# FHA domain-containing protein: a minibinder notebook, one substitution set at a time

The target is an FHA domain-containing protein from Bacteria.

Target sequence: MDSKLLLQSTDSPPSSVQVSLLTTDGFVLGRSDSRSSFIPDIDLADFKALEKGVSRRHAVIVRYQEKPHILDLNSINGTFLNGKRLKPDNPYMLTSGDQLGLGDLLLTISLEQ

Starting binder design: MSDALERLFDILKAFGDFTPEQVERIRRILSELEEVADEDEQDQIASAFFRAVSMDSIREQPEAGIEILEELLRRAKQ

Backbone model:
């Protein structure tokens, strides 16, 4: 079973974040905003998220049937998996090597043991 | 109801096989959360729920998920 999820941007140098899949059942992706005290579990503010159209609460990654799945939280600019726009509130399984789009922010998914 | 709680409700209905009575309990809990928590707190509560409750458990143990929502409501009222 995969234990870690790595998200990497396409910037130079790339921004990255890693989360444990063993200790948390789900985590919200988005960007913090100085006008709000809400901070998503994966805060993409340092990934140039505002200019790329990432919502404060953009998507959630949840564990389901031992695999990570992503759900769009009805984001303003949409969530994309390998170029395909996801239907809000519907789960889509993540696989290592997938490209995740949050608006215009592109992230490569890596699953590690 | 804020967007965060609406998304949570829709996701729970999509993953769960709740009885009509359980759906009404969830609706009531979320309505009470809307009354006692501001928008930022509602966002945090929805995130806390996802951290604590697996999607497998929503279908397999629906009462456990509702009990977590009730605990989040109790904490919000303090």
């Amino acid at each position: 079973m995969d234990s870690k999820l790595l998200l990497q941007s396409t910037d130079s140098p790339p921004s990255s974040v890693q989360v444990s899949l063993l200790t948390t059942d789900g985590f919200v992706l988005g960007r913090s905003d100085s006008r709000s005290s809400f901070i998503p579990d994966i805060d993409l503010a340092d990934f140039k998220a505002l200019e790329k159209g990432v919502s404060r609460r953009h998507a959630v990654i949840v564990r389901y049937q031992e695999k990570p799945h992503i759900l769009d939280l009805n984001s303003i600019n949409g969530t994309f998996l390998n170029g395909k726009r996801l239907k809000p509130d519907n789960p889509y399984m993540l696989t290592s090597g997938d490209q995740l789009g949050l608006g215009d922010l592109l992230l490569t998914i890596s699953l590690e043991q | 109801m804020s967007d965060a709680l609406e998304r949570l409700f829709d996701i729970l209905k999509a993953f769960g096989d709740f009885t009509p009575e359980q759906v009404e309990r969830i609706r009531r809990i979320l309505s009470e959360l809307e009354e006692v928590a501001d928008e930022d707190e509602q966002d945090q509560i929805a995130s806390a729920f996802f951290r604590a409750v697996s999607m497998d458990s929503i279908r397999e143990q629906p009462e456990a998920g509702i009990e977590i929502l009730e605990e989040l409501l109790r904490r919000a009222k303090q």

Every structure, contact and binding effect described here is computed, and none has been measured.

## I11M and R51E

Two substitutions are made together on the starting design, which serves as the first current lead: Ile11 to Met in helix 1 and Arg51 to Glu in helix 3. Computed binding goes down sharply, and the lead stays as it was. In the lead, binder Ile11 lies against the target's Leu71, on a strand, and Asp89, in a loop. Binder Arg51 forms a salt bridge with the target's Asp41, touches Thr24, and shares a backbone-to-backbone hydrogen bond with Asp25. The variant yields no binding pose that can be trusted, so its new contacts cannot be read. A likely contributor is charge: Glu51 would put a negative group where a positive one had paired with Asp41. The two changes are not separated, so Met11 may matter too.

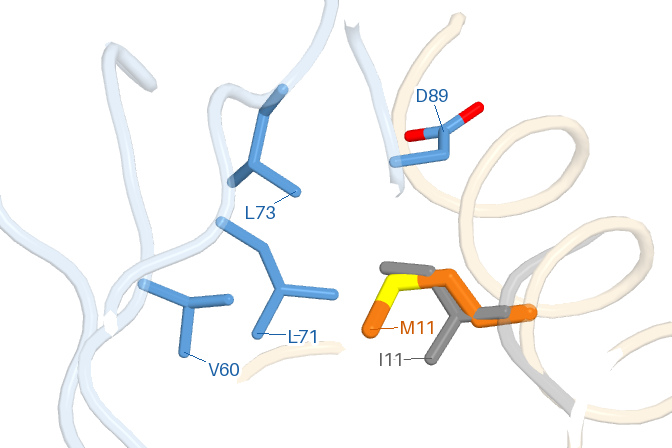
Close-up of I11M, with the variant laid onto the earlier design's pose: old side chain gray, new one orange, and target residues Val60, Leu71, Leu73 and Asp89 blue. Each close-up shows one of several predicted models, with close polar atoms joined by dashes; the discussion ignores those that don't recur across predictions.

## R7E and Q44W

This variant changes Arg7 to Glu in helix 1 and Gln44 to Trp in helix 3. It is predicted to bind much worse, and the current lead is kept. Arg7 had rested on the target's Leu73 and made a salt bridge with Asp89, both in loops. Glu7 still touches Leu73 but now sits near Asp89 with the same negative charge. At the other site, Gln44 had touched the target's Phe38; Trp44 keeps that contact and adds a side-chain hydrogen bond to the backbone of Ser37. The new contacts at position 44 therefore look respectable, and the exchange of attraction for repulsion beside Asp89 is the more plausible cause of the loss, though the pair was only tried together.

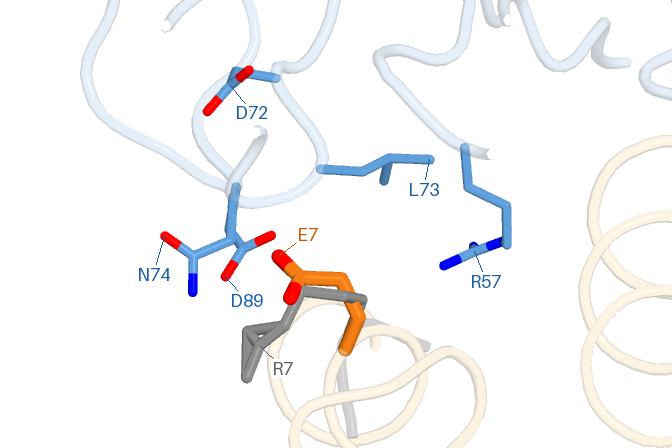
Close-up of R7E, with target residues Arg57, Asp72, Leu73, Asn74 and Asp89 drawn.

## S47T and F50E

Both substitutions fall in helix 3: Ser47 to Thr and Phe50 to Glu. Predicted affinity decreases by a large margin, so neither is carried forward. In the lead, Ser47 is only marginally in contact with the target's Val28, Phe38 and Asp41. Phe50 does more, lying against the strand residues Gly26 and Val60 and sharing a backbone-to-backbone hydrogen bond with Gly26. No reliable pose emerges for the variant. A charged Glu is probably a poor replacement for an aromatic ring beside Val60, but the data do not isolate it from S47T.

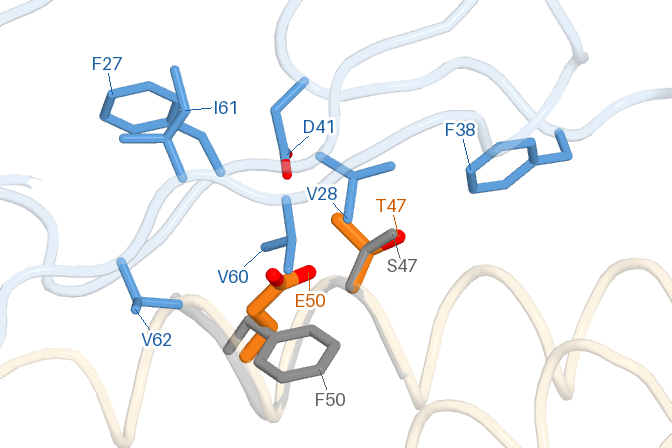
Close-up of F50E and S47T, with the variant laid onto the earlier design's pose and target residues Phe27, Val28, Phe38, Asp41, Val60, Ile61 and Val62 drawn.

## A14Y

Here a single substitution turns Ala14, in helix 1, into Tyr. Computed binding goes up, and the variant becomes the current lead. Ala14 had no lasting contact with the target. Tyr14 reaches the loop residues Asn90 and Pro91 and lies against both. Nearby, binder Asp10 gains contact with the target's Asp89, while binder Phe15 gives up its contact with Leu71. The larger aromatic side chain probably helps by covering loop surface that Ala was too small to reach. Because this change stands alone, the predicted gain belongs to it.

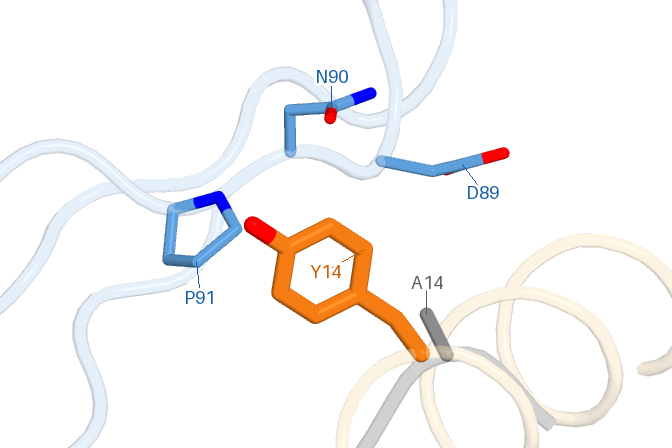
Close-up of A14Y, with target residues Asp89, Asn90 and Pro91 drawn.

## F9L

Phe9, in helix 1, becomes Leu. The predicted effect is essentially nil, and the current lead, with Tyr14, is retained. Neither Phe9 nor Leu9 holds any steady contact with the target, which fits an unchanged result. Small shifts do appear elsewhere: binder Gln44 trades its hydrogen bond to the target's Ser37 for contact with Phe38, and Tyr14 lets go of Asn90. These rearrangements leave the overall prediction where it was.

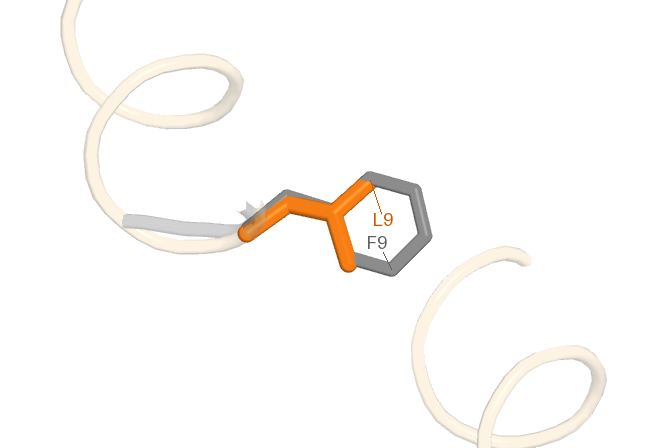
Close-up of F9L, where no target residue is close enough to be drawn.

## D56P

Asp56, in helix 4, is replaced by Pro. The variant is predicted to bind far worse, and the lead does not change. Asp56 touches the target's Tyr64, a strand residue, and its side chain hydrogen-bonds to the backbone of Gln65 in the neighboring loop. With Pro56, the prediction no longer settles on a dependable pose. The proline side chain cannot form that hydrogen bond, which may be part of the reason. As the only substitution made, it carries the whole predicted loss.

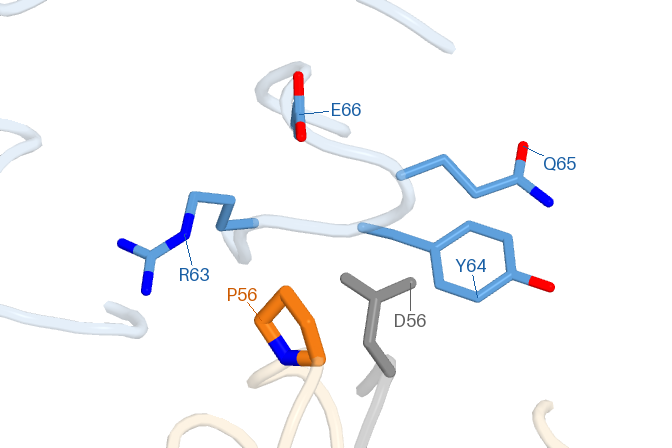
Close-up of D56P, with the variant laid onto the earlier design's pose and target residues Arg63, Tyr64, Gln65 and Glu66 drawn.

## D40S and Q44L

Two helix 3 residues change at once, Asp40 to Ser and Gln44 to Leu. Predicted affinity decreases greatly; the lead is untouched. Before the change, Asp40 hydrogen-bonds to the target's Ser36 and Ser37, including the backbone of Ser37, and also lies against Ser36. Gln44 adds a hydrogen bond to Ser37. Afterwards, neither Ser40 nor Leu44 keeps a steady contact, and the binder is placed differently on the target. Losing polar partners for this serine-bearing loop probably contributes, but which of the two losses matters more cannot be told.

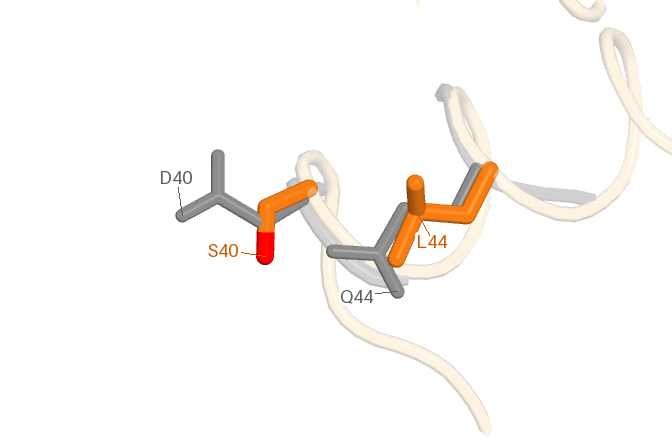
Close-up of D40S and Q44L, with the old binder laid onto the new pose and no target residue close enough to be drawn.

## D3N and F15N

Both substitutions introduce Asn into helix 1, at Asp3 and at Phe15. Computed binding goes down by a wide margin, and the current lead stands. Asp3 is only loosely near the target's Leu73 and Asn74, and Asn3 has no steady contact at all. Phe15 lies against Tyr64 and Pro91; Asn15 instead makes a side-chain hydrogen bond to the backbone of Asp89. Further along the helix, Arg7 loses Leu73, Asp10 loses Asp89 and Tyr14 loses Pro91. Gains elsewhere, a salt bridge from binder Glu39 to the target's Arg56 and a backbone-to-backbone hydrogen bond between binder Met55 and Arg63, do not make up for it. The small polar Asn15 is probably a weak substitute for an aromatic ring against Tyr64 and Pro91, although D3N came along with it.

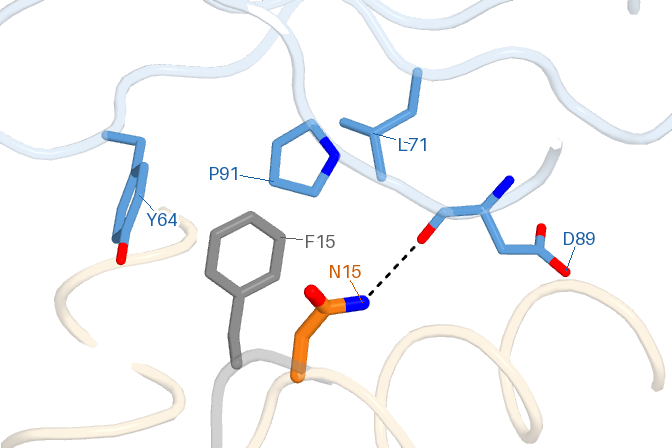
Close-up of F15N, with target residues Tyr64, Leu71, Asp89 and Pro91 drawn.

## F50W and R59K

Phe50 in helix 3 becomes Trp, and Arg59 in helix 4 becomes Lys. This variant is predicted to bind much worse, leaving the lead in place. Trp50 preserves what Phe50 had: contact with the target's Val60 and the backbone-to-backbone hydrogen bond with Gly26. Arg59 had hydrogen-bonded to Tyr64, whereas Lys59 is only loosely near it. That lost bond may count, but the listed contacts do not account for so large a drop, and the pair leaves open which substitution is responsible.

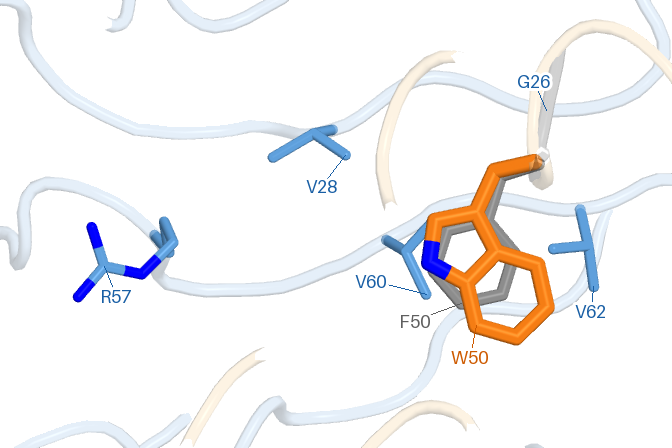
Close-up of F50W, with target residues Gly26, Val28, Arg57, Val60 and Val62 drawn.

## I11T and A52E

Ile11 in helix 1 is changed to Thr, and Ala52 in helix 3 to Glu. Predicted affinity decreases strongly, and the lead is kept. Ile11 sits against the target's Leu71 and Asp89; Thr11 retains only a faint contact with Leu71 and none with Asp89. At position 52, both Ala and Glu are just within reach of the target's Asp25. Thr is smaller and more polar than Ile, so a weaker hydrophobic contact with Leu71 is a reasonable inference. Glu52 also brings a negative charge toward Asp25, so the blame cannot be assigned cleanly.

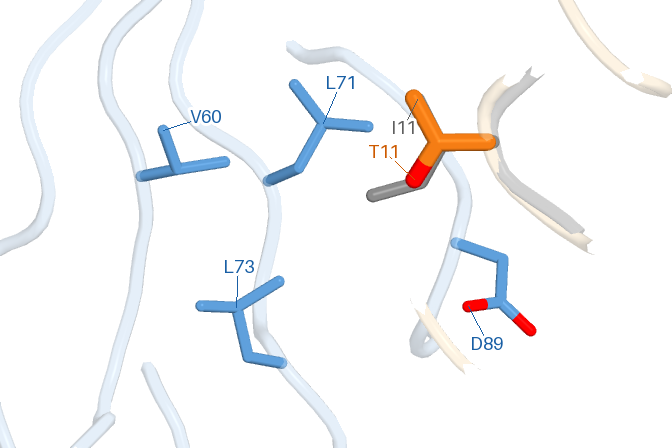
Close-up of I11T, with target residues Val60, Leu71, Leu73 and Asp89 drawn.

## R59Y

Arg59, in helix 4, is changed on its own, to Tyr. Computed binding goes down, by a plain rather than a large amount, and the lead remains. The hydrogen bond from Arg59 to the target's Tyr64 disappears, and Tyr59 finds no steady contact to replace it. The lost polar contact is the simplest explanation. With nothing else altered, this result supports keeping Arg at position 59.

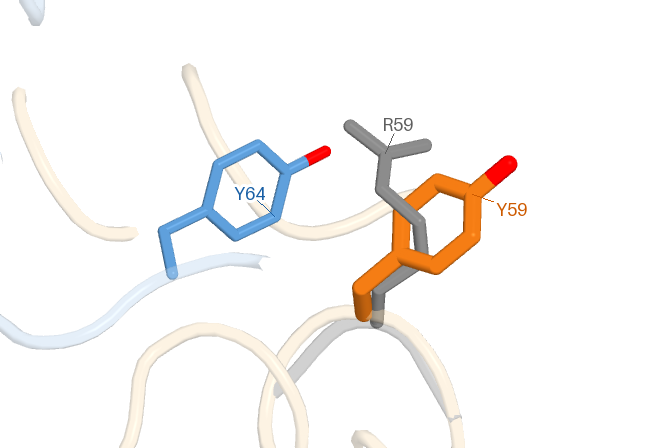
Close-up of R59Y, with target residue Tyr64 drawn.

## D43E and D56Y

Asp43 in helix 3 becomes Glu, while Asp56 in helix 4 becomes Tyr. The variant is predicted to bind far worse and is not carried forward. Asp43 lies against the target's Phe38 and Arg57 and makes a salt bridge with Arg56. Asp56 touches Tyr64 and hydrogen-bonds through its side chain to the backbone of Gln65. No trustworthy pose is found for the variant. Glu43 keeps the negative charge, so replacing Asp56 with a bulky neutral residue is the more obvious disturbance. That remains a suspicion, since the longer Glu could also fit badly.

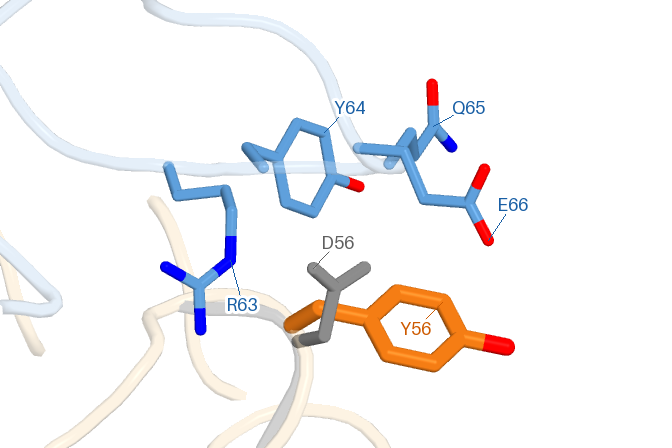
Close-up of D56Y, with the variant laid onto the earlier design's pose and target residues Arg63, Tyr64, Gln65 and Glu66 drawn.

## A4M and S54N

Ala4 in helix 1 is exchanged for Met, and Ser54, in the loop before helix 4, for Asn. Predicted binding is practically level with the lead, which is retained. Ala4 touches the target's Arg57; the longer Met4 also reaches Val28 and Phe38. Ser54 rests on Asp25, while Asn54 comes only loosely near Asp25 and Arg63. Binder Met55 gains a backbone-to-backbone hydrogen bond with Arg63, yet Tyr14 loses Asn90 and Asp43 loses its salt bridge with Arg56. Gains and losses may roughly cancel, so extra contact at one position need not raise the total.

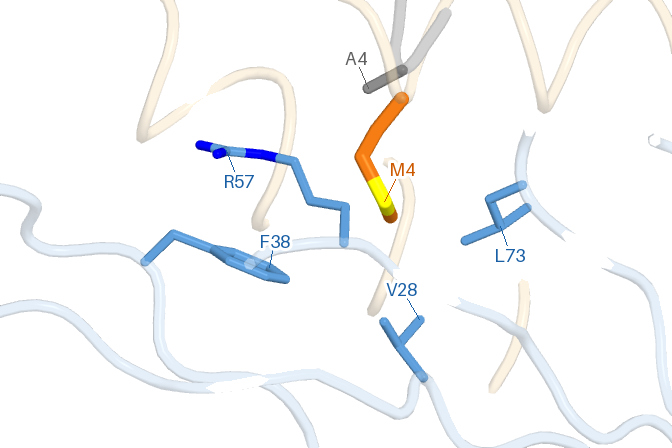
Close-up of A4M, with target residues Val28, Phe38, Arg57 and Leu73 drawn.

## S47A and M55D

Ser47 in helix 3 becomes Ala, and Met55 in helix 4 becomes Asp. Predicted affinity decreases heavily, and the lead holds. Ser47 only grazes the target's Val28, Phe38, Asp41 and Arg57. Met55 is more engaged, resting on the strand residues Val62 and Tyr64. The variant gives no pose worth trusting. Asp55 would replace a hydrophobic side chain with a charged one beside Val62, a likely source of trouble, but S47A is not excluded by this result.

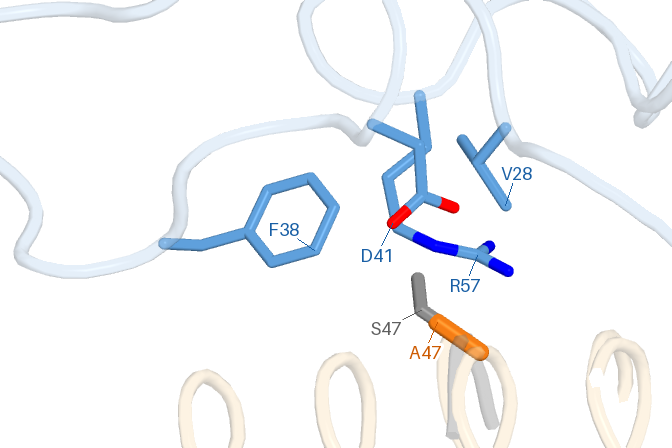
Close-up of S47A, with the variant laid onto the earlier design's pose and target residues Val28, Phe38, Asp41 and Arg57 drawn.

## R7D and V53I

Arg7 in helix 1 turns into Asp, and Val53, in the loop after helix 3, into Ile. Computed binding goes up, and this variant is the new current lead. Arg7 had paired with the target's Asp89 and touched Leu73 and Asn74. Asp7 forms a salt bridge with Arg57 instead, hydrogen-bonds to Asn74 and still touches Leu73 and Asp89, although its charge now matches that of Asp89. Position 53 stays at the edge of Asp25 with either residue, and Met55 gains a backbone-to-backbone hydrogen bond with Arg63. Pairing with Arg57 may outweigh the repulsion from Asp89; the earlier Glu7 variant had the repulsion without that salt bridge. Still, the gain belongs to the pair.

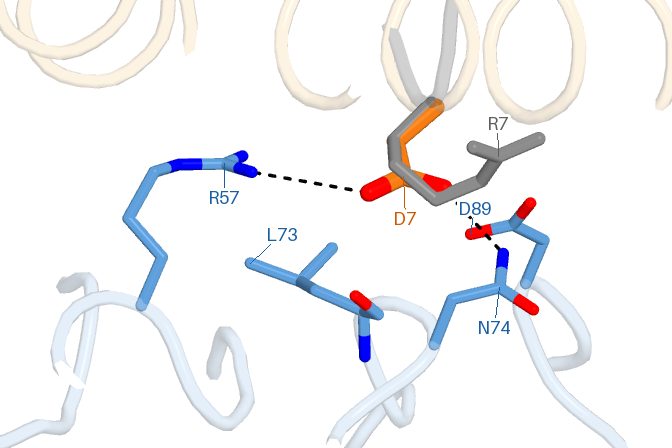
Close-up of R7D, with target residues Arg57, Leu73, Asn74 and Asp89 drawn.

## F50R and S54N

Phe50 in helix 3 is changed to Arg and, in the following loop, Ser54 to Asn. The variant is predicted to bind much worse, and the lead carries on unchanged. Phe50 lies against the target's Gly26 and Val60 and bonds backbone to backbone with Gly26; Ser54 rests on Asp25. Again the prediction offers no pose to rely on. S54N appeared earlier beside A4M with no net effect, which directs suspicion to the charged Arg50 near Val60. This is a hint and not proof, because the rest of the design differed then.

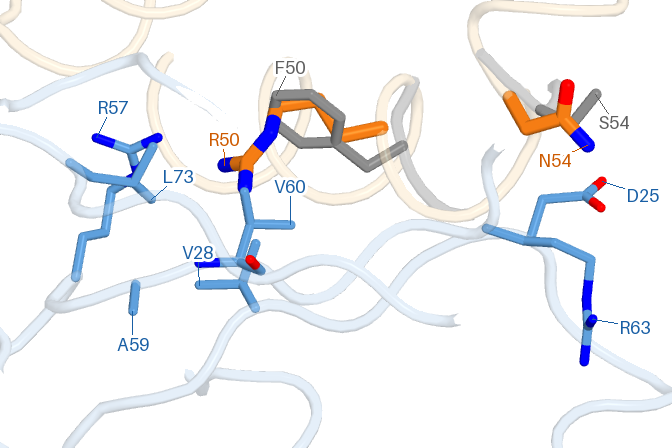
Close-up of F50R and S54N, with the variant laid onto the earlier design's pose and target residues Asp25, Val28, Arg57, Ala59, Val60, Arg63 and Leu73 drawn.

## D7F and R59M

Asp7 in helix 1 becomes Phe, and Arg59 in helix 4 becomes Met. Computed binding goes down steeply, and the current lead is kept. Asp7 supplies the salt bridge to the target's Arg57 and the hydrogen bond to Asn74, while Arg59 hydrogen-bonds to Tyr64. The variant has no dependable pose from which to read replacements. Neither Phe nor Met can supply these polar contacts through its side chain, which may explain the drop, though the share of each is unknown.

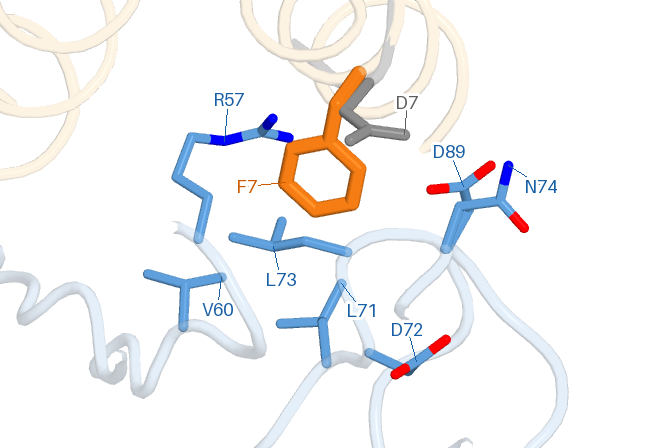
Close-up of D7F, with target residues Arg57, Val60, Leu71, Asp72, Leu73, Asn74 and Asp89 drawn.

## D10E and F50Y

Asp10 in helix 1 becomes Glu, and Phe50 in helix 3 becomes Tyr. This variant is predicted to bind better and takes over as the current lead. Asp10 had touched the target's Asp89 with like charges close together; Glu10 still touches Asp89, but the close clash of charge is no longer seen. Tyr50 keeps Gly26, Val60 and the backbone-to-backbone hydrogen bond, and adds contact with Val28. Elsewhere, the backbone of binder Asp3 hydrogen-bonds to Arg57, and Asp43 gains a salt bridge with Arg57. Tyr retains the aromatic ring that Glu and Arg lacked at position 50, a plausible part of the gain, which the two substitutions share.

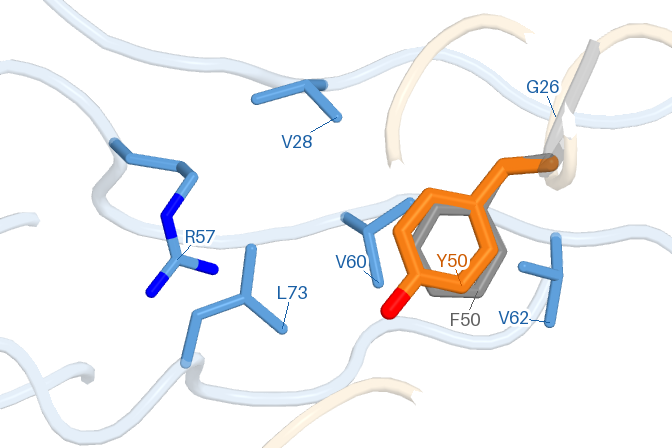
Close-up of F50Y, with target residues Gly26, Val28, Arg57, Val60, Val62 and Leu73 drawn.

## S47A

Ser47, in helix 3, is changed to Ala, this time alone. Predicted binding does not move appreciably, and the lead is not replaced. Ser47 is faintly in touch with the target's Val28, Phe38 and Asp41; Ala47 settles against Val28 only. The small side chain seems to matter little here. That makes M55D the likelier cause of the large loss when the two were combined, with the caution that the lead has changed since.

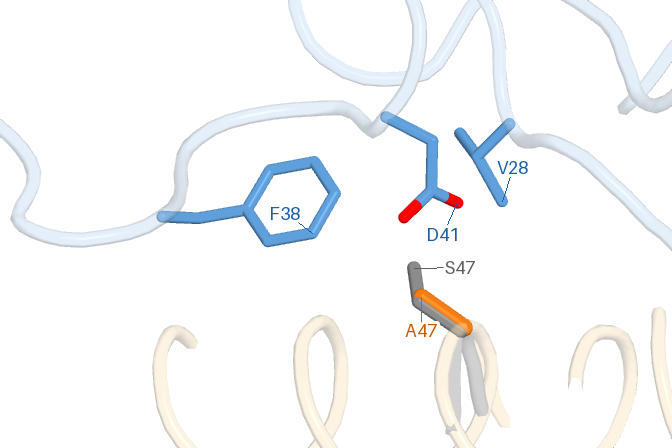
Close-up of S47A, with target residues Val28, Phe38 and Asp41 drawn.

## The resulting design

The overall best is the lead that carries A14Y, R7D, V53I, D10E and F50Y. Its predicted affinity is far higher than that of the starting design, and its computed interface is a confident one.

Final binder design: MSDALEDLFEILKYFGDFTPEQVERIRRILSELEEVADEDEQDQIASAFYRAISMDSIREQPEAGIEILEELLRRAKQ

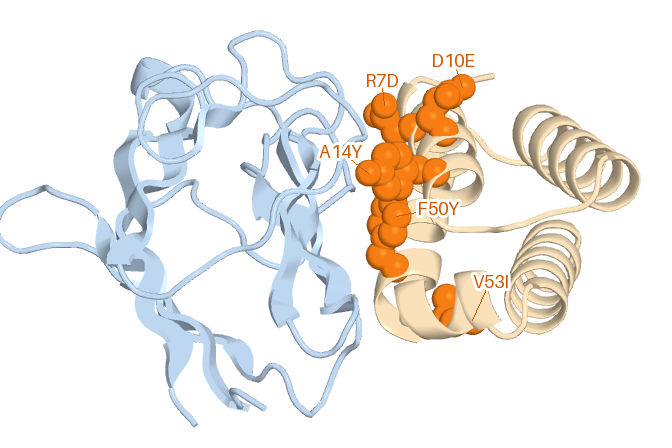
The whole final complex, with the target pale blue, the binder pale orange, and the side chains that differ from the start shown as orange spheres.

## What this target wants from a binder

The predictions favor hydrophobic or aromatic side chains against the target's strands. Position 50 is the best sampled: Phe and Tyr serve well beside Gly26 and Val60, whereas every variant with Glu, Arg or Trp there does much worse, always with a second change present. Ile11 against Leu71, Phe15 against Tyr64 and Pro91, and Met55 against Val62 and Tyr64 also look worth keeping, though their replacements were tried only in pairs. Tyr14, over Asn90 and Pro91, has the clearest support because it was tested alone.

Around the target's Arg56 and Arg57, acidic side chains are favored, with Asp43 and Asp7 making salt bridges in the final design. Position 7 needs care, since Asp89 is close by: Asp came with a gain, Glu with a large loss, each alongside another change. Arg51 suits Asp41, and reversing its charge is best avoided, though that too was tested only in a pair.

Polar side chains matter at the loops. Asp40 bonds with Ser36 and Ser37, and Asp56 with the backbone of Gln65; the loss from D56P alone makes position 56 a firm one to preserve. Arg59 is also better left as Arg. Positions 9 and 47 tolerate the single changes tried, so they appear to offer freedom but little predicted gain.